Side-chain replacements in a minibinder against a bacterial macro domain-containing protein

Target sequence: MPAYATTTAGALNAKWVIHTVGPNYGVGNRNPELLTSCYRRVLEVADALGARSIAFPLISAGVYRWPLRDAVKIAVTTLLTTETNVADIRIVAFTEDTFELIETVLTQCGKGVNC

Starting binder sequence: MPRRRIETLEVVFVDDPEPVPPEDVPGIPPDAEEYQGYRAPDEPIIVGRYRDADGNVVSFVAVLEAD

Predicted structure:
Amino acid sequence: MPAYATTTAGALNAKWVIHTVGPNYGVGNRNPELLTSCYRRVLEVADALGARSIAFPLISAGVYRWPLRDAVKIAVTTLLTTETNVADIRIVAFTEDTFELIETVLTQCGKGVNC
Amino acid sequence: MPRRRIETLEVVFVDDPEPVPPEDVPGIPPDAEEYQGYRAPDEPIIVGRYRDADGNVVSFVAVLEAD
Repeated sequence: MPAYATTTAGALNAKWVIHTVGPNYGVGNRNPELLTSCYRRVLEVADALGARSIAFPLISAGVYRWPLRDAVKIAVTTLLTTETNVADIRIVAFTEDTFELIETVLTQCGKGVNC
Repeated sequence: MPRRRIETLEVVFVDDPEPVPPEDVPGIPPDAEEYQGYRAPDEPIIVGRYRDADGNVVSFVAVLEAD
């Protein structure tokens, strides 16, 4: 999946914005490695930029895309296991239910269960 | 597998996100469809997605310089 970075013009509170094309689950491309590769390519771009921090959405999650629980599991396991110089990685949740699901998966992966 | 050098992986709850217009996000095509972009008011978090002219769903993420 291609990923590329653009710099901000000072209108945002971020140094760069990285764009990544996500796999389309709804049209039958359901290989989880495609979603894993999106997170890894973004981190590769972030490393090349010298970034120390990054905030991810759940890539390709939601209605007509990856089922939420599967998307969360892929995001957490990929971000915990990918070699990177980025020191701080955050996943952004916009609802309490999504937040609690990500927390649950983080705890499970930290205990080595179902990761 | 080599051990990861990351210091933290956290989930952040953004309860009241502010919409970000596409003209404020570098790299959004002018013909993008289904654009949704948000920022946290008190943190340097900008995330979102759009559909490009080829029908691909594209996510975008904020990258922060180190403190």

The binder has 67 residues. Its first strand pairs with the target segment A87 to A93 and rests side chains against nearby helices. Its fourth strand hydrogen-bonds to two target stretches, K15 to G22 and S53 to A55.

All structures and binding effects described here are computed, not measured. Each variant is built on the baseline, the best design so far, and its replacements are carried forward only if it does better.

1. Q: Binder E10, in the first strand, lies against target R90. Binder R49, in the third, hydrogen-bonds to target A61 and sits near the like-charged R65. In which direction does E10R+R49F shift predicted affinity? A: Upward; affinity likely rises. R10 forms a salt bridge with target D88, despite nearby R90, while F49 makes no lasting contact. Either the bridge or relief of repulsion from R65 could explain the gain. Both replacements enter the baseline.

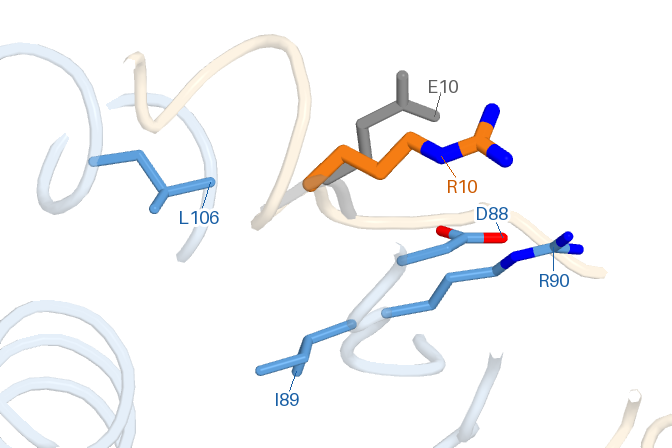
E10R beside target D88, I89 and R90, with the old side chain gray, the new orange and target residues blue. Here and below, any dashes link polar atoms that lie close in one sampled model; some don't hold up in repeat predictions, and the text doesn't count them.

2. Q: In the first strand, binder F13 touches target F94, T95, E96 and F99, and binder V14 touches V92 and F94. How does F13M+V14M affect recognition of the target? A: Predicted recognition suffers. The methionines keep those neighbours, and M13 adds target A93. Flexible chains may fit less snugly than a ring and a branched residue, though neither replacement is isolated.

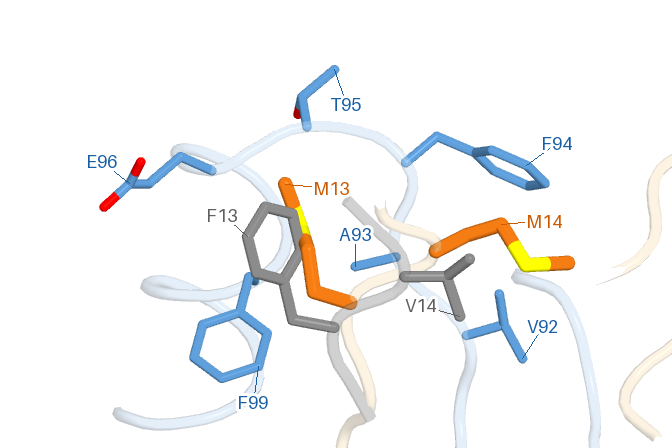
F13M+V14M with target V92 through E96 and F99.

3. Q: In the fourth strand, binder F60 rests on target V17 and H19, and binder A62 pairs its backbone with target A55. What would you expect F60R+A62S to do to binding strength? A: Weaken it, by prediction. Both positions keep their partners, but binder P26 and V61 lose contacts. Charged arginine may cover V17 poorly, although this pair alone cannot assign the cause.

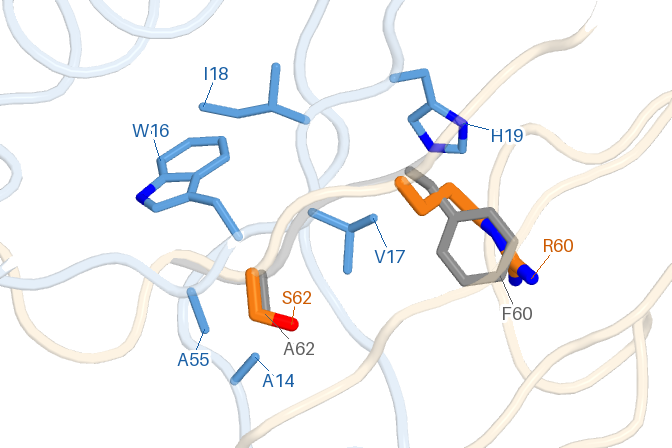
F60R+A62S with target V17, H19 and A55.

4. Q: Binder loop residue V20 grazes target L12, and the backbone of binder A66, ending the fourth strand, hydrogen-bonds to target R52. What is the expected binding outcome of V20T+A66D? A: Diminished binding is expected. T20 remains peripheral, and D66 touches R52 with neither that hydrogen bond nor a salt bridge. Binder L64 also loses contacts, so the strand end may loosen, but either replacement could be responsible.

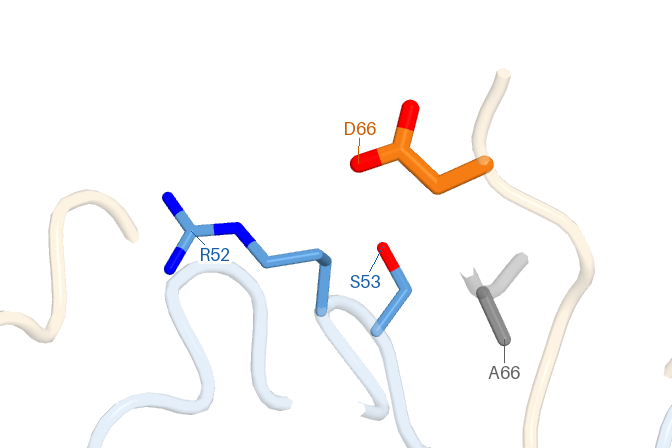
A66D near target R52 and S53, with the old binder overlaid on the new pose.

5. Q: In the fourth strand, binder V61 nestles among target V42, I54, F56 and P57, while binder E65 pairs with the backbone of target R52 and S53 and salt-bridges R52. Which way does V61Y+E65R move affinity? A: Downward; predicted affinity drops steeply. Y61 gains a hydrogen bond to target T20 but may crowd the hydrophobic pocket. R65 loses the bridge and backbone pairing and lies by positively charged target K15. Both could contribute.

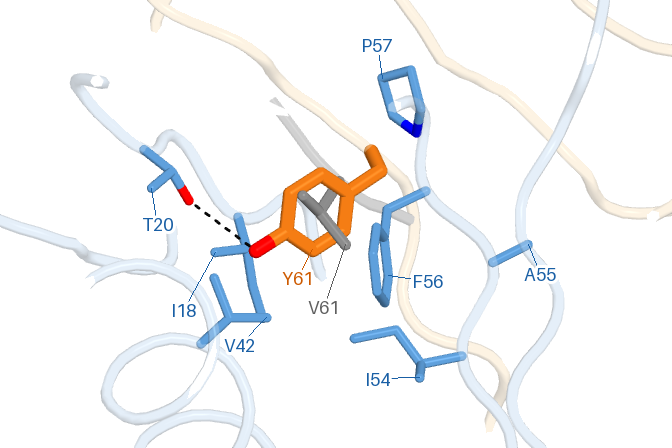
V61Y among target T20, V42, I54, F56 and P57.

6. Q: E65D shortens that same binder glutamate, which leans on target R52 and S53. What is its effect on recognition? A: Predicted recognition looks essentially the same. D65 gives up some packing but retains the salt bridge and backbone bonds, which apparently suffice. The baseline keeps E65.

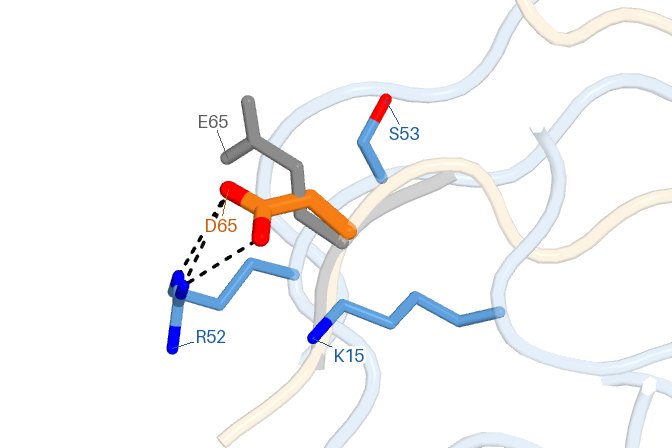
E65D with target K15, R52 and S53.

7. Q: Binder V11, in the first strand, meets a target helix at F99, I102, E103 and L106. What should V11A do to binding strength, if anything? A: It is predicted to weaken it greatly. A11 no longer reaches L106, and binder R10 loses its bridge to target D88. Removing two methyl groups probably leaves a hydrophobic gap.

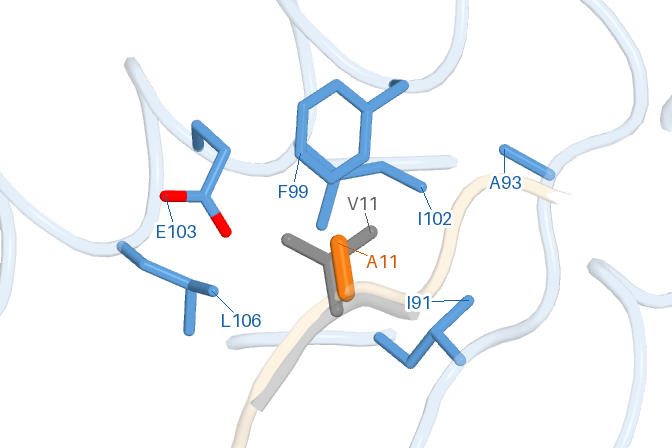
V11A facing target F99, I102, E103 and L106.

8. Q: Binder I45, in the loop before the third strand, contacts target A55. What binding outcome is expected of I45M? A: Modelled binding diminishes. M45 reaches target I54 as well, while binder P26 loses contact with target T6 and V17. The local contacts do not explain the decline; isoleucine's compact shape may simply fit better.

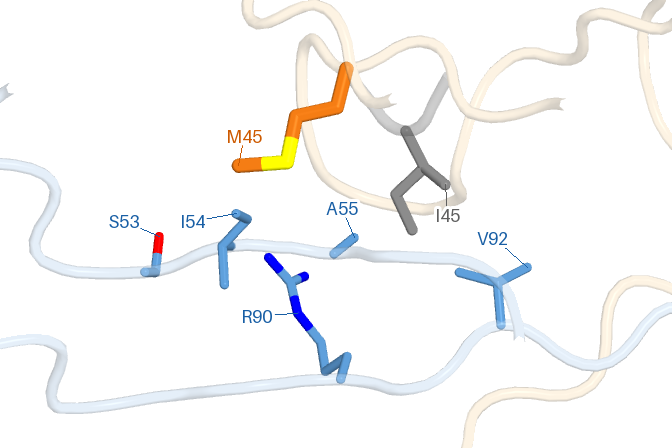
I45M with target I54, A55 and V92.

9. Q: The backbone of binder loop residue G27 hydrogen-bonds to target Y4. Binder S59, in the fourth strand, pairs with target T20 and touches target I59. In which direction does G27N+S59Y shift affinity? A: Downward; computed affinity drops. Y59 adds contacts with target G22 and S60, but N27 touches target T6 in place of Y4, and binder P26 and A62 each lose a backbone bond. One or both larger residues may disturb the backbone fit.

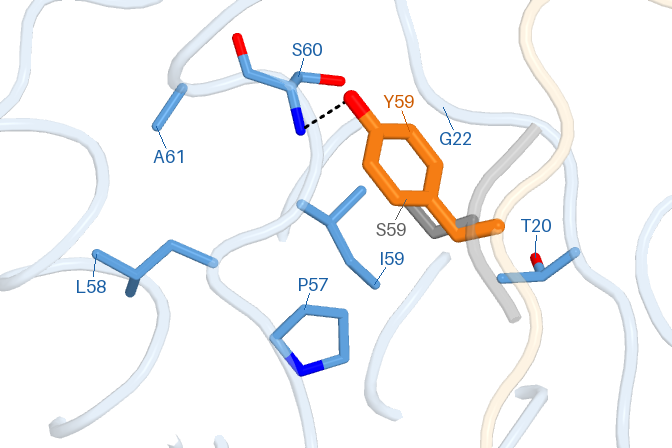
S59Y with target T20, G22, I59 and S60.

10. Q: Binder T8 opens the first strand, bonded backbone to backbone with target I89. How does T8S affect recognition? A: Recognition is predicted to suffer. S8 keeps that bond, so local contacts offer no explanation, though distant binder E65 loses its bridge to target R52. Threonine's greater preference for strands may matter.

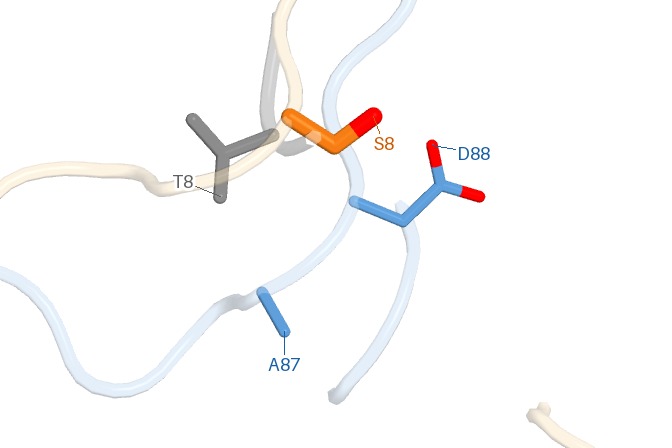
T8S beside target A87 and D88.

11. Q: Binder V63, in the fourth strand, sits among target W16, I18, A51 and I54. What would you expect V63Y to do to binding strength? A: Weaken it sharply, in the prediction. Y63 hydrogen-bonds to the target backbone from S53 to A55 but leaves I18 and A51. The ring is probably too large for valine's pocket, and the polar bonds seem poor compensation.

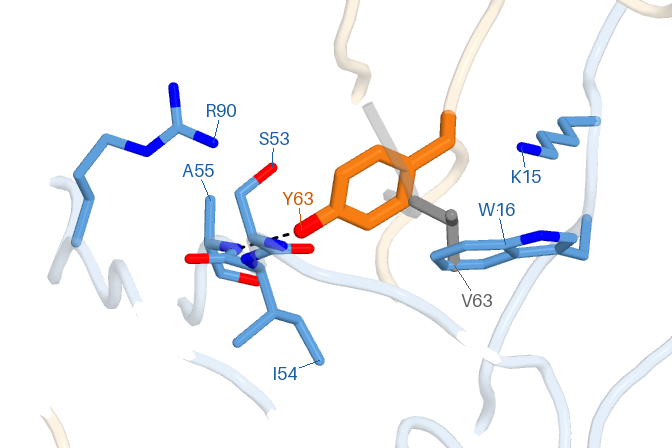
V63Y with target W16, S53, I54 and A55, the old binder overlaid on the new pose.

12. Q: Binder G48, in the third strand, brushes target P57, and binder A66 has its backbone bond to target R52. What is the expected outcome of G48S+A66G? A: Predicted binding is much diminished. Neither new residue holds a contact, and binder E65 trades target R52 for K15. Glycine may fray the strand end, or serine may lack room; the effects are not separated.

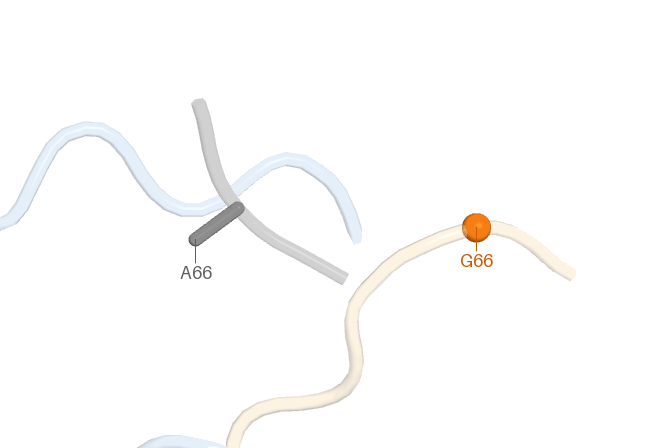
A66G, with the old binder overlaid on the new pose and no target residue drawn.

13. Q: Binder V11 faces the target helix from F99 to L106, and binder V57, in the fourth strand, pairs with target G22. Which way does V11Q+V57W move affinity? A: Downward; predicted affinity falls a long way. Q11 hydrogen-bonds to target F99 and E103 but loses L106, while W57 adds target Y64. Burying a polar amide is a plausible cost, and V11A also lost L106, but tryptophan may share the blame.

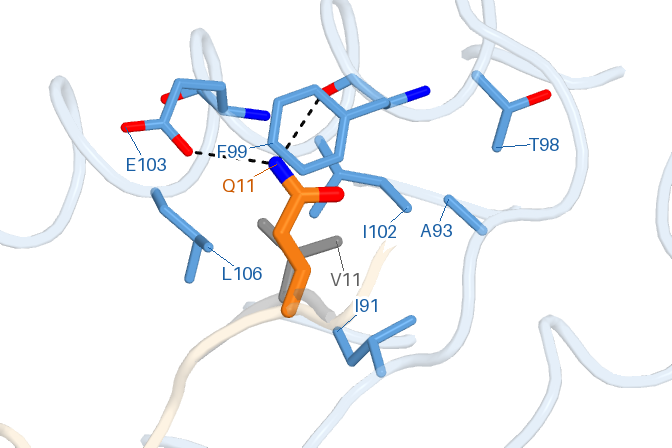
V11Q with target I91, F99, I102, E103 and L106.

14. Q: Binder G27 bonds to target Y4, and binder S59 meets target T20 and I59. What does G27V+S59D do to recognition? A: Modelled recognition suffers. V27 loses the Y4 bond and only skims target T6 and H19. D59 keeps T20 but leaves I59, and binder V57 unpairs from target G22. As in variant 9, the loop may need glycine, the strand may prefer a small neutral residue, or both.

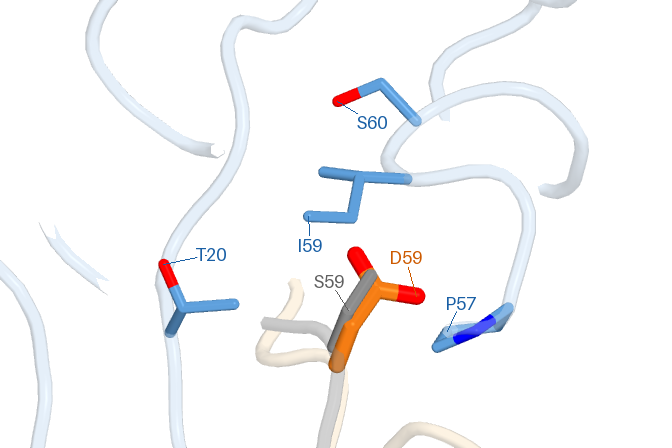
S59D with target T20, P57, I59 and S60.

15. Q: Binder loop residue R3 has no stable partner, and binder R39, in the second strand, just reaches target A11. What should R3D+R39Q do to binding strength, if anything? A: Probably nothing, by prediction. D3 stays free and Q39 grazes target L12, so these charges seem to matter little in this baseline. Neither replacement is kept.

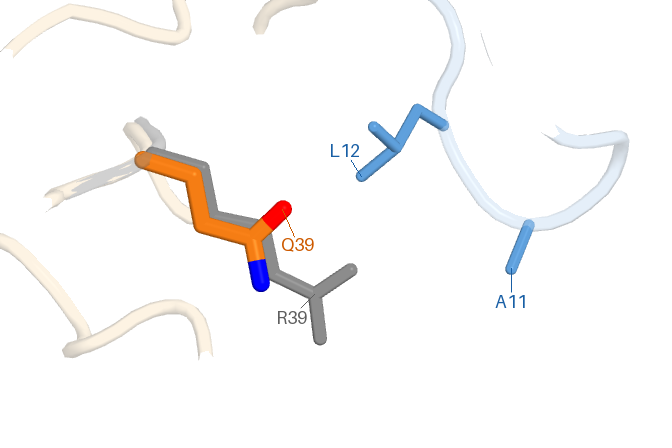
R39Q near target A11 and L12.

16. Q: Binder A62, in the fourth strand, shares backbone hydrogen bonding with target A55. What is the expected binding outcome of A62S alone? A: Improved binding is predicted, and A62S joins the baseline. S62 makes the same contact, leaving the gain unexplained locally. Elsewhere, binder R3 now salt-bridges target D47 and bonds to E83, and binder R4 pairs with target T84. This result points to F60R as the liability in variant 3.

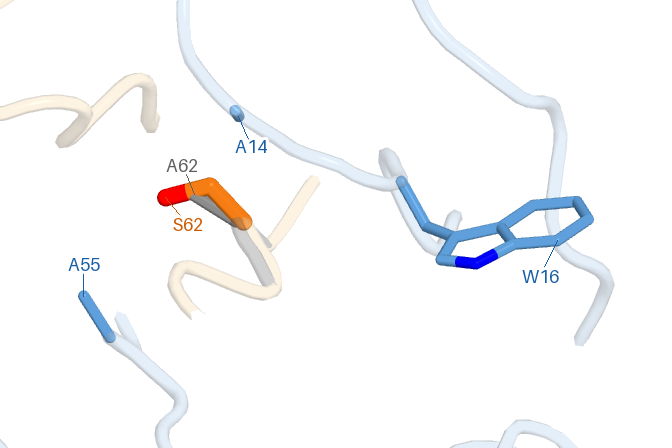
A62S with target A14, W16 and A55.

The best design carries E10R+R49F+A62S. It has a confidently modelled interface and is predicted to bind far better than the start.

Final sequence: MPRRRIETLRVVFVDDPEPVPPEDVPGIPPDAEEYQGYRAPDEPIIVGFYRDADGNVVSFVSVLEAD

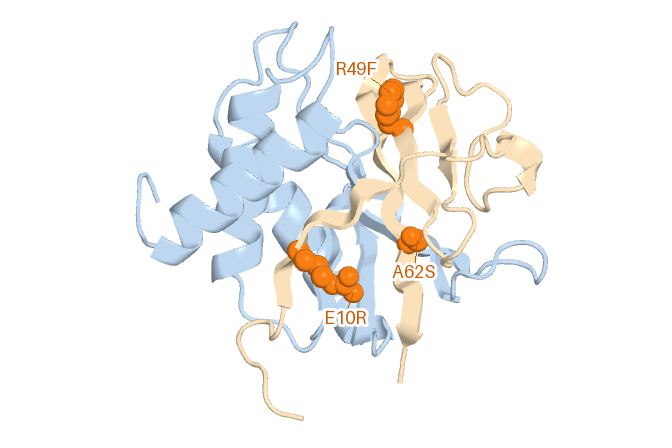
The whole final complex, target pale blue and binder pale orange, with side chains that differ from the start as orange spheres.

The predictions favor a binder whose first and fourth strands pair with the target backbone and fill its hydrophobic pockets with closely sized side chains. The clearest cases are binder V11, where alanine seems too small, and V63, where tyrosine seems too large. Branched T8 and I45 are also preferred. Paired replacements give less certain support to valine at binder positions 14 and 61, phenylalanine at 13 and 60, and the small G27, G48, S59 and A66.

Among the binder's polar positions, the predictions favor serine at 62, accept either acid at 65, and favor arginine at 10, near target D88, together with phenylalanine in place of arginine at 49. They argue against shrinking, enlarging or adding polarity to the hydrophobic anchors, and against gaining side-chain contacts at the expense of backbone pairing.